The starting design was a 65-residue minibinder directed against the ribosomal silencing factor RsfS from Chloroflexota.

Target sequence: MEGQTLVQVHPTSNEQDDPLALAHRILEIFEEKQAEDLLLLDMRPVTLIADYFLISTTTSARQSRAVIDEVATRIKQEMGTHPLGIHGHPESGWVIMDYGSVVVHVFDPERRAYYDLEGLWADAPVVVRVA

Starting binder sequence: MISEADRPRFEFIMFFMRRFVRYLSPERAEEEFRQVMDHYGGKFEDQSLVDELERLFEERLRRRQ

Structure prediction before any mutation:
């Protein structure tokens, strides 16, 4: 057999082997859709449940839905992948887009501060922070 | 019945619970689940939901074996 036995350490599909590229592309889409307080965390040194968390803030349920729909559409078009699941609802102020190795969190401002997800994962290195 | 405030907390802890059980060793899953519950458990209006989440975690972890 050519190469080593591949051990999949992270929750990712074999059709996507560049989680960082996926995370950066989603971050770019967030910027285009005016999402704020963007934070890309490298989860690999602190946990095995994901490679990256991408955390963002939207100011309305309408913006949240638009961002979620745009990410799903453009990532499918450009990279051939879709979320394993989407959890939560724009009206609840916290939505998760689960891409396996990349987990995307979309908060309203109140829920971002209240749930303090970035405090829970404070030991994760910051790859990108855009205010 | 789960309140509007408690429902999102419950659902997102369920999200983490499923990944901890799926991808971590039992020992690591217990450690990371405890961190999540320490962070969010006190925020529940209905504290019986904390007990329920702990029971669900233990059941899922046991079934994986």
């Amino acid at each position: 057999m050519e190469g080593q036995t591949l051990v999949q350490v992270h929750p990712t599909s074999n059709e996507q082997d560049d989680p960082l590229a996926l995370a950066h592309r989603i971050l770019e889409i967030f910027e285009e859709k005016q999402a704020e307080d963007l934070l890309l965390l490298d989860m690999r040194p602190v946990t095995l449940i994901a490679d990256y968390f991408l955390i963002s803030t939207t100011t309305s349920a309408r913006q949240s839905r638009a961002v979620i729909d745009e990410v799903a559409t453009r990532i499918k078009q450009e990279m051939g992948t879709h979320p394993l699941g989407i959890h939560g609802h724009p009206e609840s102020g916290w939505v998760i887009m689960d891409y396996g190795s990349v987990v995307v969190h979309v908060f309203d401002p109140e829920r971002r501060a209240y749930y303090d997800l970035e405090g829970l994962w404070a030991d994760a290195p910051v790859v990108v922070r855009v205010a | 019945m789960i309140s509007e405030a408690d429902r999102p907390r419950f659902e997102f802890i369920m999200f983490f619970m499923r990944r901890f059980v799926r991808y971590l060793s039992p020992e690591r899953a217990e450690e990371e689940f405890r961190q999540v519950m320490d962070h969010y458990g006190g925020k529940f209006e209905d504290q019986s939901l904390v007990d329920e989440l702990e029971r669900l975690f233990e059941e899922r972890l046991r079934r994986r074996q």

The binder rested on RsfS through two helices. From the first, Phe12 and Phe15 lay on a sheet surface formed by target His87, Trp94, Ile96, Asp98 and Val103, while Arg9 reached target Tyr114 and Tyr115. Binder Phe16, Arg19, Phe20 and the loop residue Leu24 gathered around target Ile49. From the second helix, Glu32 hydrogen-bonded to target Thr47, and His39, Tyr40 and Lys43 faced the target stretch from Tyr114 to Leu120.

All structures and effects described here were computed, not measured. Each round was compared with the parent sequence, meaning the best design up to that point.

The first round tested p.Pro8Leu + p.Arg9Pro, and the variant was predicted to bind more strongly than the parent sequence. In the binder's first helix, Pro8 had only grazed target Tyr115, whereas Leu8 packed against Ser92, Trp94 and Tyr115. Pro9 stayed against Tyr115 but gave up the arginine's hydrogen bond and packing with Tyr114. The longer hydrophobic reach of leucine plausibly outweighed that loss, although neither replacement was tested alone. Both were carried forward.

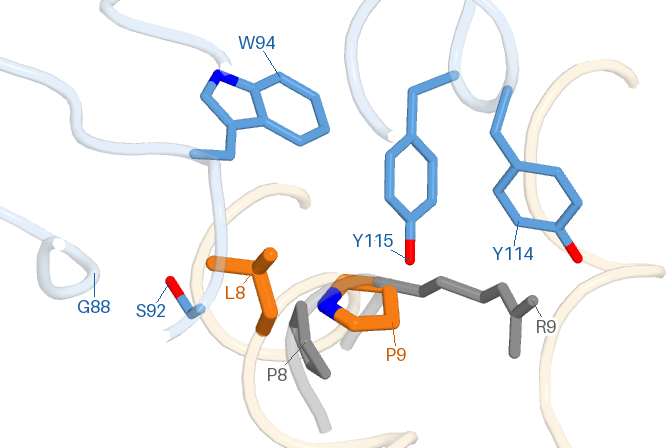
Close-up of p.Pro8Leu + p.Arg9Pro near target Ser92, Trp94, Tyr114 and Tyr115, with old side chains in gray, new ones in orange and target residues in blue. In every panel, a dashed line is a polar contact in that particular model; some don't hold up in repeat predictions, and the text doesn't count them.

The binder with p.Phe16Glu was a predicted hit comparable to the parent sequence. Phe16, in the first helix, had packed on target Ile49 and Phe53, and the glutamate only brushed these residues and Trp121. A carboxylate would ordinarily suit such hydrophobic surroundings poorly, so the contacts did not explain the tolerance. Phe16 was retained.

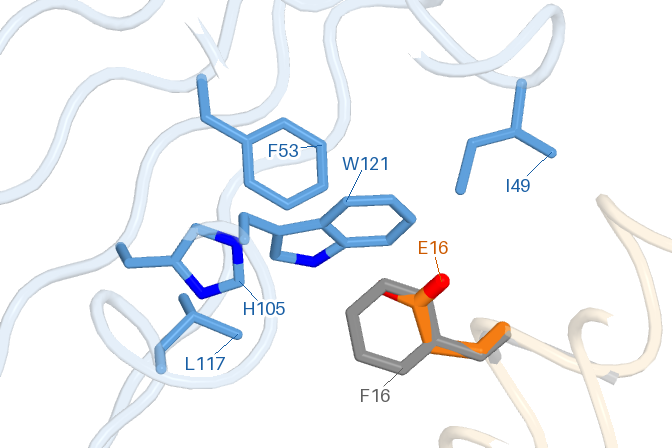
Position 16 in p.Phe16Glu, with target Ile49, Phe53, Leu117 and Trp121.

The p.Arg19Asn variant was expected to show much weaker binding than the parent sequence. From the first helix, Arg19 had formed a salt bridge with target Asp98, hydrogen-bonded to the backbone of Ile49 and Gly100, and packed on Ile49. The short, neutral asparagine kept only the packing. Binder Leu8 gained a contact with target Arg111, but this apparently could not compensate for the missing polar interactions, and the replacement was discarded.

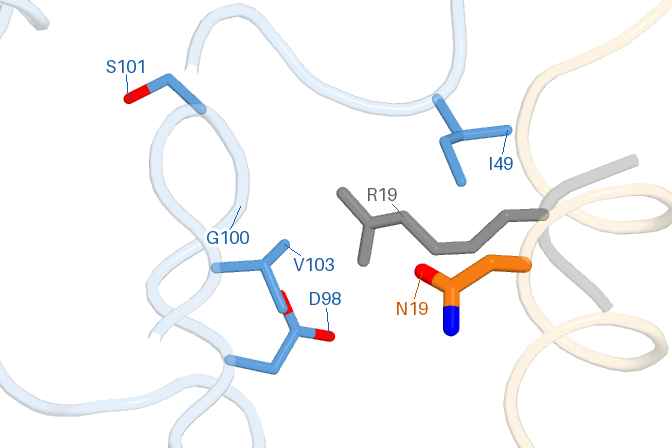
Position 19 in p.Arg19Asn, with target Ile49, Asp98 and Gly100.

For p.His39Leu, predicted binding to the target was steady. His39, in the second helix, had hydrogen-bonded to the backbone of target Asp116 and lain against Gly119 and Leu120. Leucine, whose side chain cannot form hydrogen bonds, kept only the contact with Leu120. Hydrophobic packing may have offset the lost bond, but it brought no advantage, and the parent sequence stood.

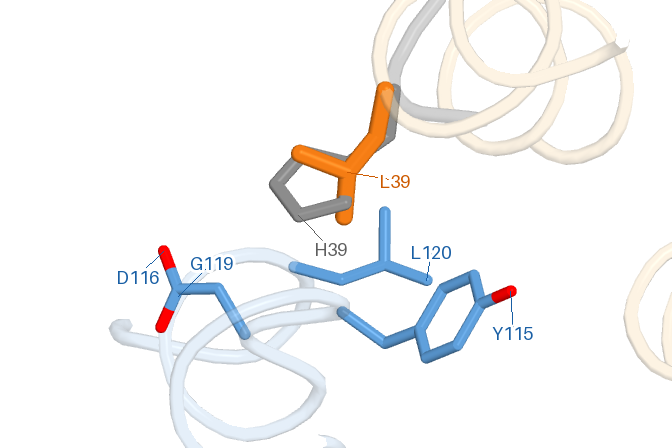
Position 39 in p.His39Leu, with target Asp116, Gly119 and Leu120.

Under p.Phe12Ala + p.Phe15Ile, the modelled interface became weaker. Ala12 still touched target Trp94 but no longer reached Leu117, and Ile15 kept His87 and Ile96 while losing Asp98 and Val103. Binder Phe16 and Leu24 also came away from target Ile49, although Leu8 picked up Gly88. Shrinking both aromatic residues probably left the sheet less well covered, but their separate contributions were unresolved. Neither replacement was kept.

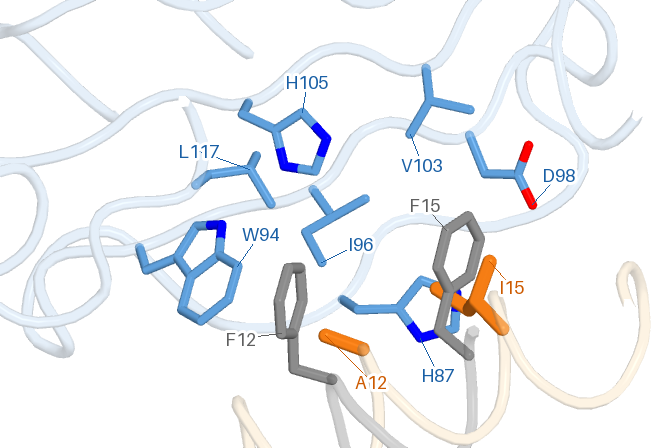
The p.Phe12Ala + p.Phe15Ile replacements, with target His87, Trp94, Ile96, Asp98, Val103 and Leu117.

With p.Phe12Tyr + p.Leu24Val, the binder was predicted to engage the target less readily. Tyr12 remained on target Trp94 and exchanged Leu117 for Ile96. In the loop after the first helix, Leu24 had packed on target Leu48 and Ile49, whereas the shorter valine scarcely reached Leu48. Either the thinner packing there or the added hydroxyl at position 12 could have been responsible, and the pair was set aside.

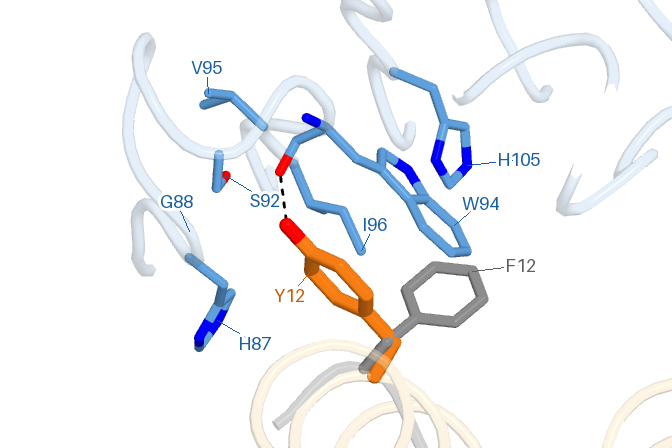
The p.Phe12Tyr replacement, with target His87, Trp94 and Ile96.

Binding was next assessed for p.Tyr40Glu + p.Lys43Leu, and this variant was predicted to bind far less strongly than the parent sequence. In the second helix, Tyr40 had hydrogen-bonded to the backbone of target Tyr115 and packed on Tyr115 and Leu120. Lys43 had bonded to the backbone of Tyr114 and lain along Tyr114 and Tyr115. Both backbone bonds disappeared: Glu40 instead bonded to and packed on Trp121, and Leu43 rested on Tyr115 and Leu120. Binder Tyr23 also met target Pro11, suggesting that the binder had shifted once these anchors were removed. The variant was dropped.

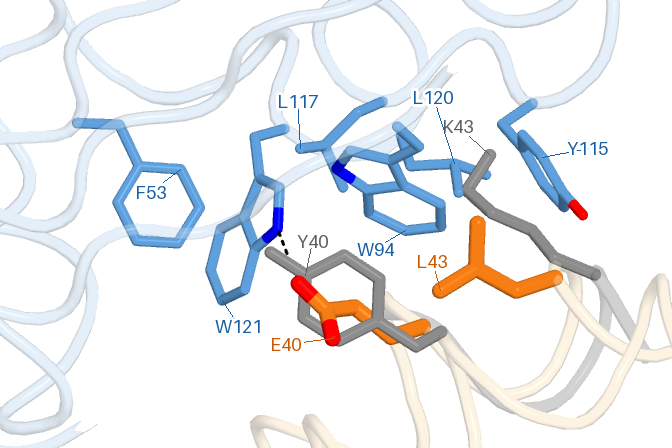
The p.Tyr40Glu + p.Lys43Leu replacements, with the old binder laid onto the new pose, near target Tyr115, Leu120 and Trp121.

The binder carrying p.His39Gln emerged as a stronger predicted hit than the parent sequence. Glutamine gave up the histidine's packing on target Gly119 and Leu120, but hydrogen-bonded to the backbone of Tyr115 as well as Asp116. Its flexible amide seemed to fit this stretch of backbone better than the imidazole ring, offering bonds that leucine could not. Gln39 entered the parent sequence.

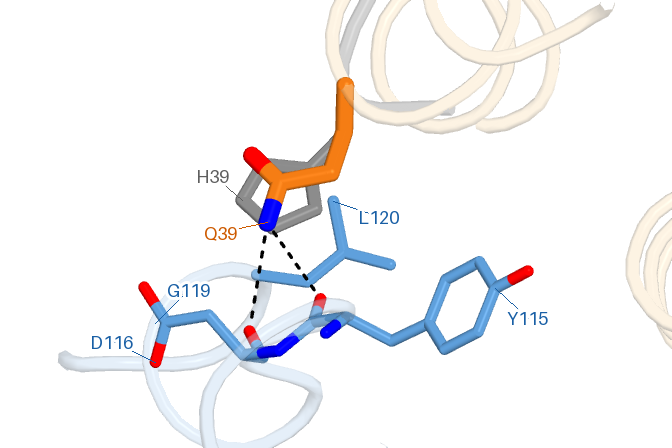
Position 39 in p.His39Gln, with target Tyr115, Asp116, Gly119 and Leu120.

The p.Arg19Lys variant was expected to show binding on par with the parent sequence. Lysine preserved the salt bridge with target Asp98 and the packing on Ile49, but not the backbone bonds to Ile49 and Gly100. Set beside the asparagine result, this suggested that a positive charge able to reach Asp98 mattered more than those bonds. Arg19 remained in place.

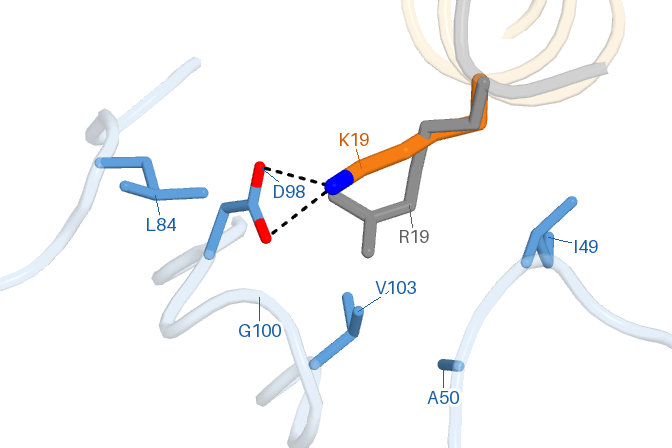
Position 19 in p.Arg19Lys, with target Ile49, Asp98 and Gly100.

For p.Tyr23Leu, computed binding was essentially unchanged. At the end of the first helix, tyrosine and leucine each packed on target Ile49, so this contact appeared to need neither a ring nor a hydroxyl. The replacement was not adopted in this round.

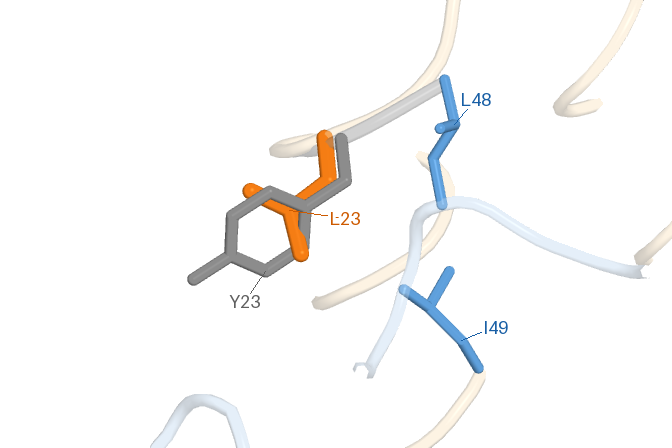
Position 23 in p.Tyr23Leu, with target Leu48 and Ile49.

Under p.Phe15Gln + p.Arg19Pro, the predicted interface became much weaker. The binder could not be placed with confidence, so no new contacts could be assigned. The pair removed both the aromatic cover over target His87, Ile96 and Val103 and the charge facing Asp98. Proline within a helix may also have disrupted the binder's own backbone hydrogen bonding. The parent sequence was unchanged.

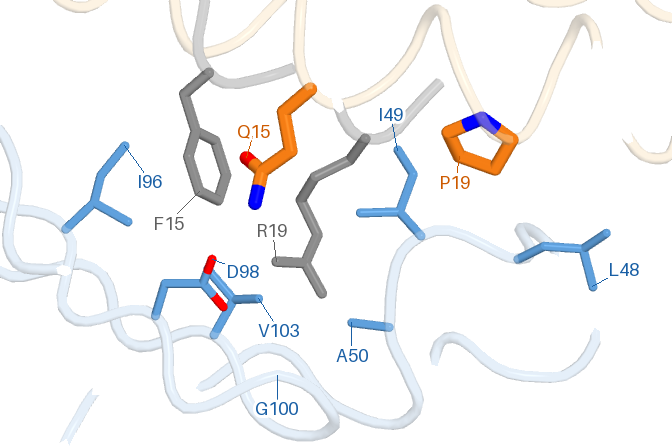
The p.Phe15Gln + p.Arg19Pro replacements, with target Ile49, Ile96, Asp98 and Val103.

With p.Phe12His + p.Arg19Tyr + p.Glu32Phe, the binder was predicted to bind far less readily, and its position on the target was again uncertain. In the parent sequence, Phe12 had packed on target His87, Trp94 and Ile96, Arg19 had paired with Asp98, and Glu32 had hydrogen-bonded to Thr47. Loss of the charge at position 19 was a plausible cause, given the earlier rounds, but the other replacements may have contributed. None was retained.

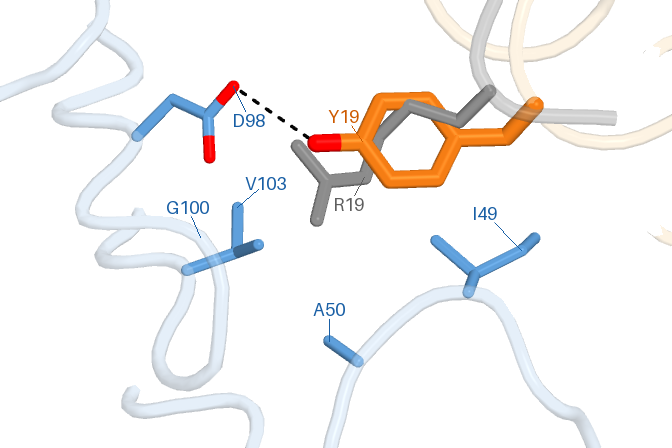
The p.Arg19Tyr replacement, with target Ile49, Asp98 and Gly100.

When p.Glu11Leu + p.Phe12Trp + p.Lys43Trp was assessed, the variant was predicted to bind far less strongly than the parent sequence. No reliable binding arrangement emerged. The replacements removed the side chains that had bonded to the target backbone at Gly88 (binder Glu11) and Tyr114 (binder Lys43), and put a larger ring at position 12, facing the sheet. Lost bonds and crowding were both possible explanations, and the variant was abandoned.

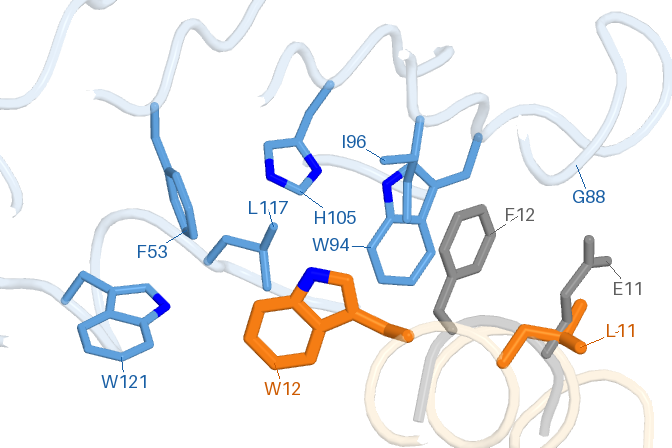
The p.Glu11Leu + p.Phe12Trp replacements, with target Gly88, Trp94 and Ile96.

The binder with p.Glu11Arg + p.Phe12Val + p.Tyr23Leu was a stronger predicted hit than the parent sequence. Where Glu11 had bonded to the backbone of target Gly88, Arg11 packed on that residue and hydrogen-bonded to Ser92 and to the backbone of His87 and Trp94. Val12 kept Trp94 but relinquished His87 and Ile96, and Leu23 stayed on Ile49. Elsewhere, binder Leu8 gained contact with target Ser92, and binder Tyr40 with target Trp94. Since p.Tyr23Leu alone had been neutral, the gain probably arose at positions 11 and 12, perhaps because the small valine left room for the arginine's hydrogen-bond donors. All three replacements were carried forward.

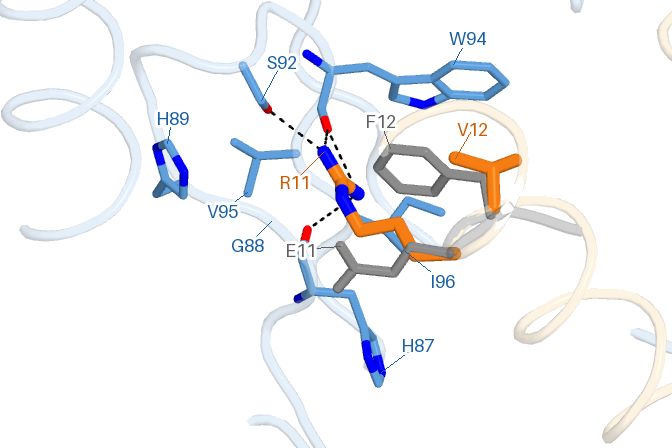
The p.Glu11Arg + p.Phe12Val replacements, with target His87, Gly88, Ser92 and Trp94.

The p.Phe20Met + p.Glu32Val variant was expected to show weaker binding than the parent sequence. Phe20 had packed on target Ile49 and Trp121, whereas methionine made only glancing contact with Ile49. Val32 reached Trp121 but could not keep the glutamate's hydrogen bond to Thr47, and binder Arg19 lost its packing on Ile49. Together the replacements appeared to loosen the hold on this target loop, and neither was kept.

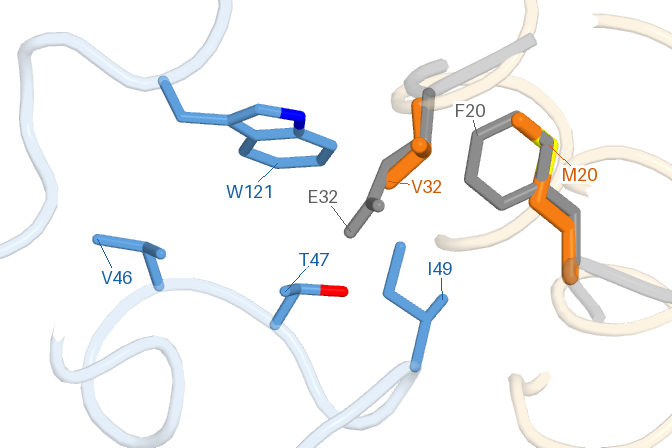
The p.Phe20Met + p.Glu32Val replacements, with target Thr47, Ile49 and Trp121.

For p.Leu24Phe + p.Gln39Arg + p.Lys43Ala, predicted binding was much lower. Phe24 still packed on target Leu48 and Ile49. Arg39 stayed against Leu120 and formed a salt bridge with Asp116, but lost the glutamine's backbone bonds to Tyr115 and Asp116. Ala43 touched Tyr114 without bonding to its backbone or reaching Tyr115. More distant interactions also lapsed: binder Arg11 with target His87, Phe16 with Phe53, and Glu32 with Thr47. The new charge pair apparently did not make up for these losses, although no single replacement could be blamed. The parent sequence was retained.

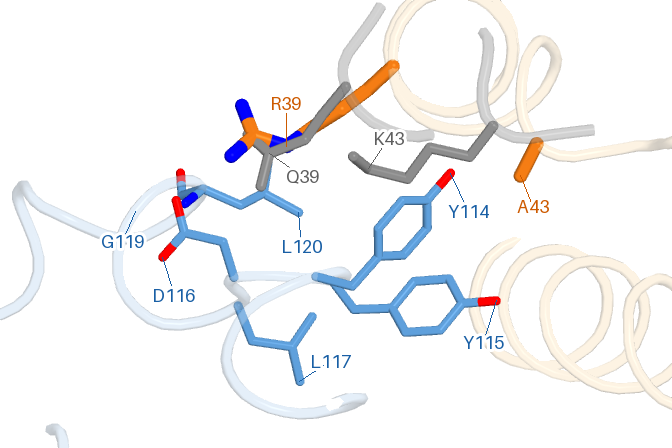
The p.Gln39Arg + p.Lys43Ala replacements, with target Tyr114, Tyr115, Asp116 and Leu120.

Under p.Val12Trp, the modelled interface became much weaker. Tryptophan packed on target Trp94 as valine had, but the neighbouring binder Arg11 lost its hydrogen bonds to Ser92 and the His87 backbone, along with its packing on Gly88. The bulky indole seemed to displace the arginine without gaining a new partner, consistent with the idea that positions 11 and 12 competed for space. Val12 was kept.

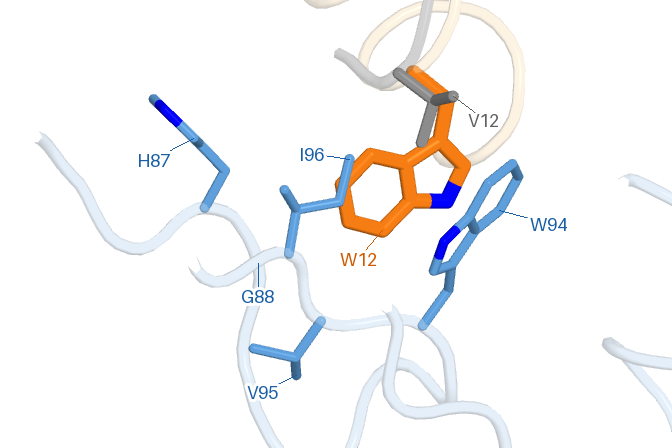
Position 12 in p.Val12Trp, with target His87, Gly88 and Trp94.

The best design overall therefore carried p.Pro8Leu + p.Arg9Pro + p.Glu11Arg + p.Phe12Val + p.Tyr23Leu + p.His39Gln. It was predicted to bind far better than the starting design, with a confidently modelled interface.

Final binder sequence: MISEADRLPFRVIMFFMRRFVRLLSPERAEEEFRQVMDQYGGKFEDQSLVDELERLFEERLRRRQ

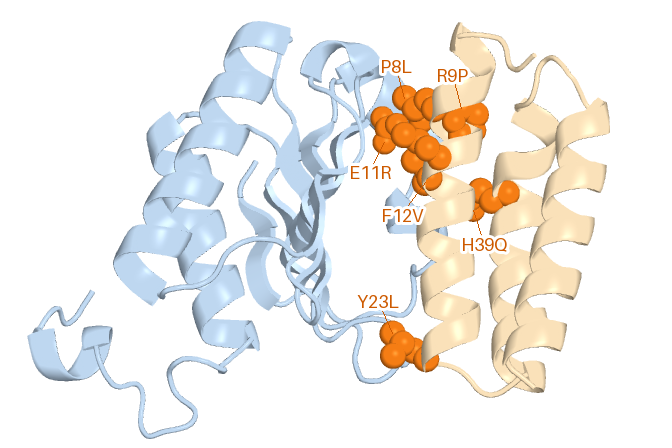
The final complex, with the target in pale blue, the binder in pale orange and the side chains that differ from the start as orange spheres.

Taken together, the predictions favored a long, positively charged side chain at binder position 19, arginine or lysine, paired with target Asp98. Along the target sheet and its adjoining residues, they favored Leu8 against Trp94 and Tyr115, Arg11 bonded to His87, Ser92 and Trp94 with a small valine beside it, and Phe15 over Ile96 and Val103. Around target Ile49 and Thr47, they favored keeping Phe20, Leu24 and Glu32, while positions 16 and 23 each tolerated the alternative tried. On the second helix, they favored side chains that hydrogen-bond to the target backbone from Tyr114 to Asp116, namely Gln39, Tyr40 and Lys43. Only positions 12, 16, 19, 23 and 39 were varied singly, so the other preferences rested on combined replacements. The predictions argued against removing the charge at position 19, placing tryptophan beside Arg11, thinning the hydrophobic cover over the sheet or Ile49, and trading away the second helix's backbone bonds, even for a new salt bridge.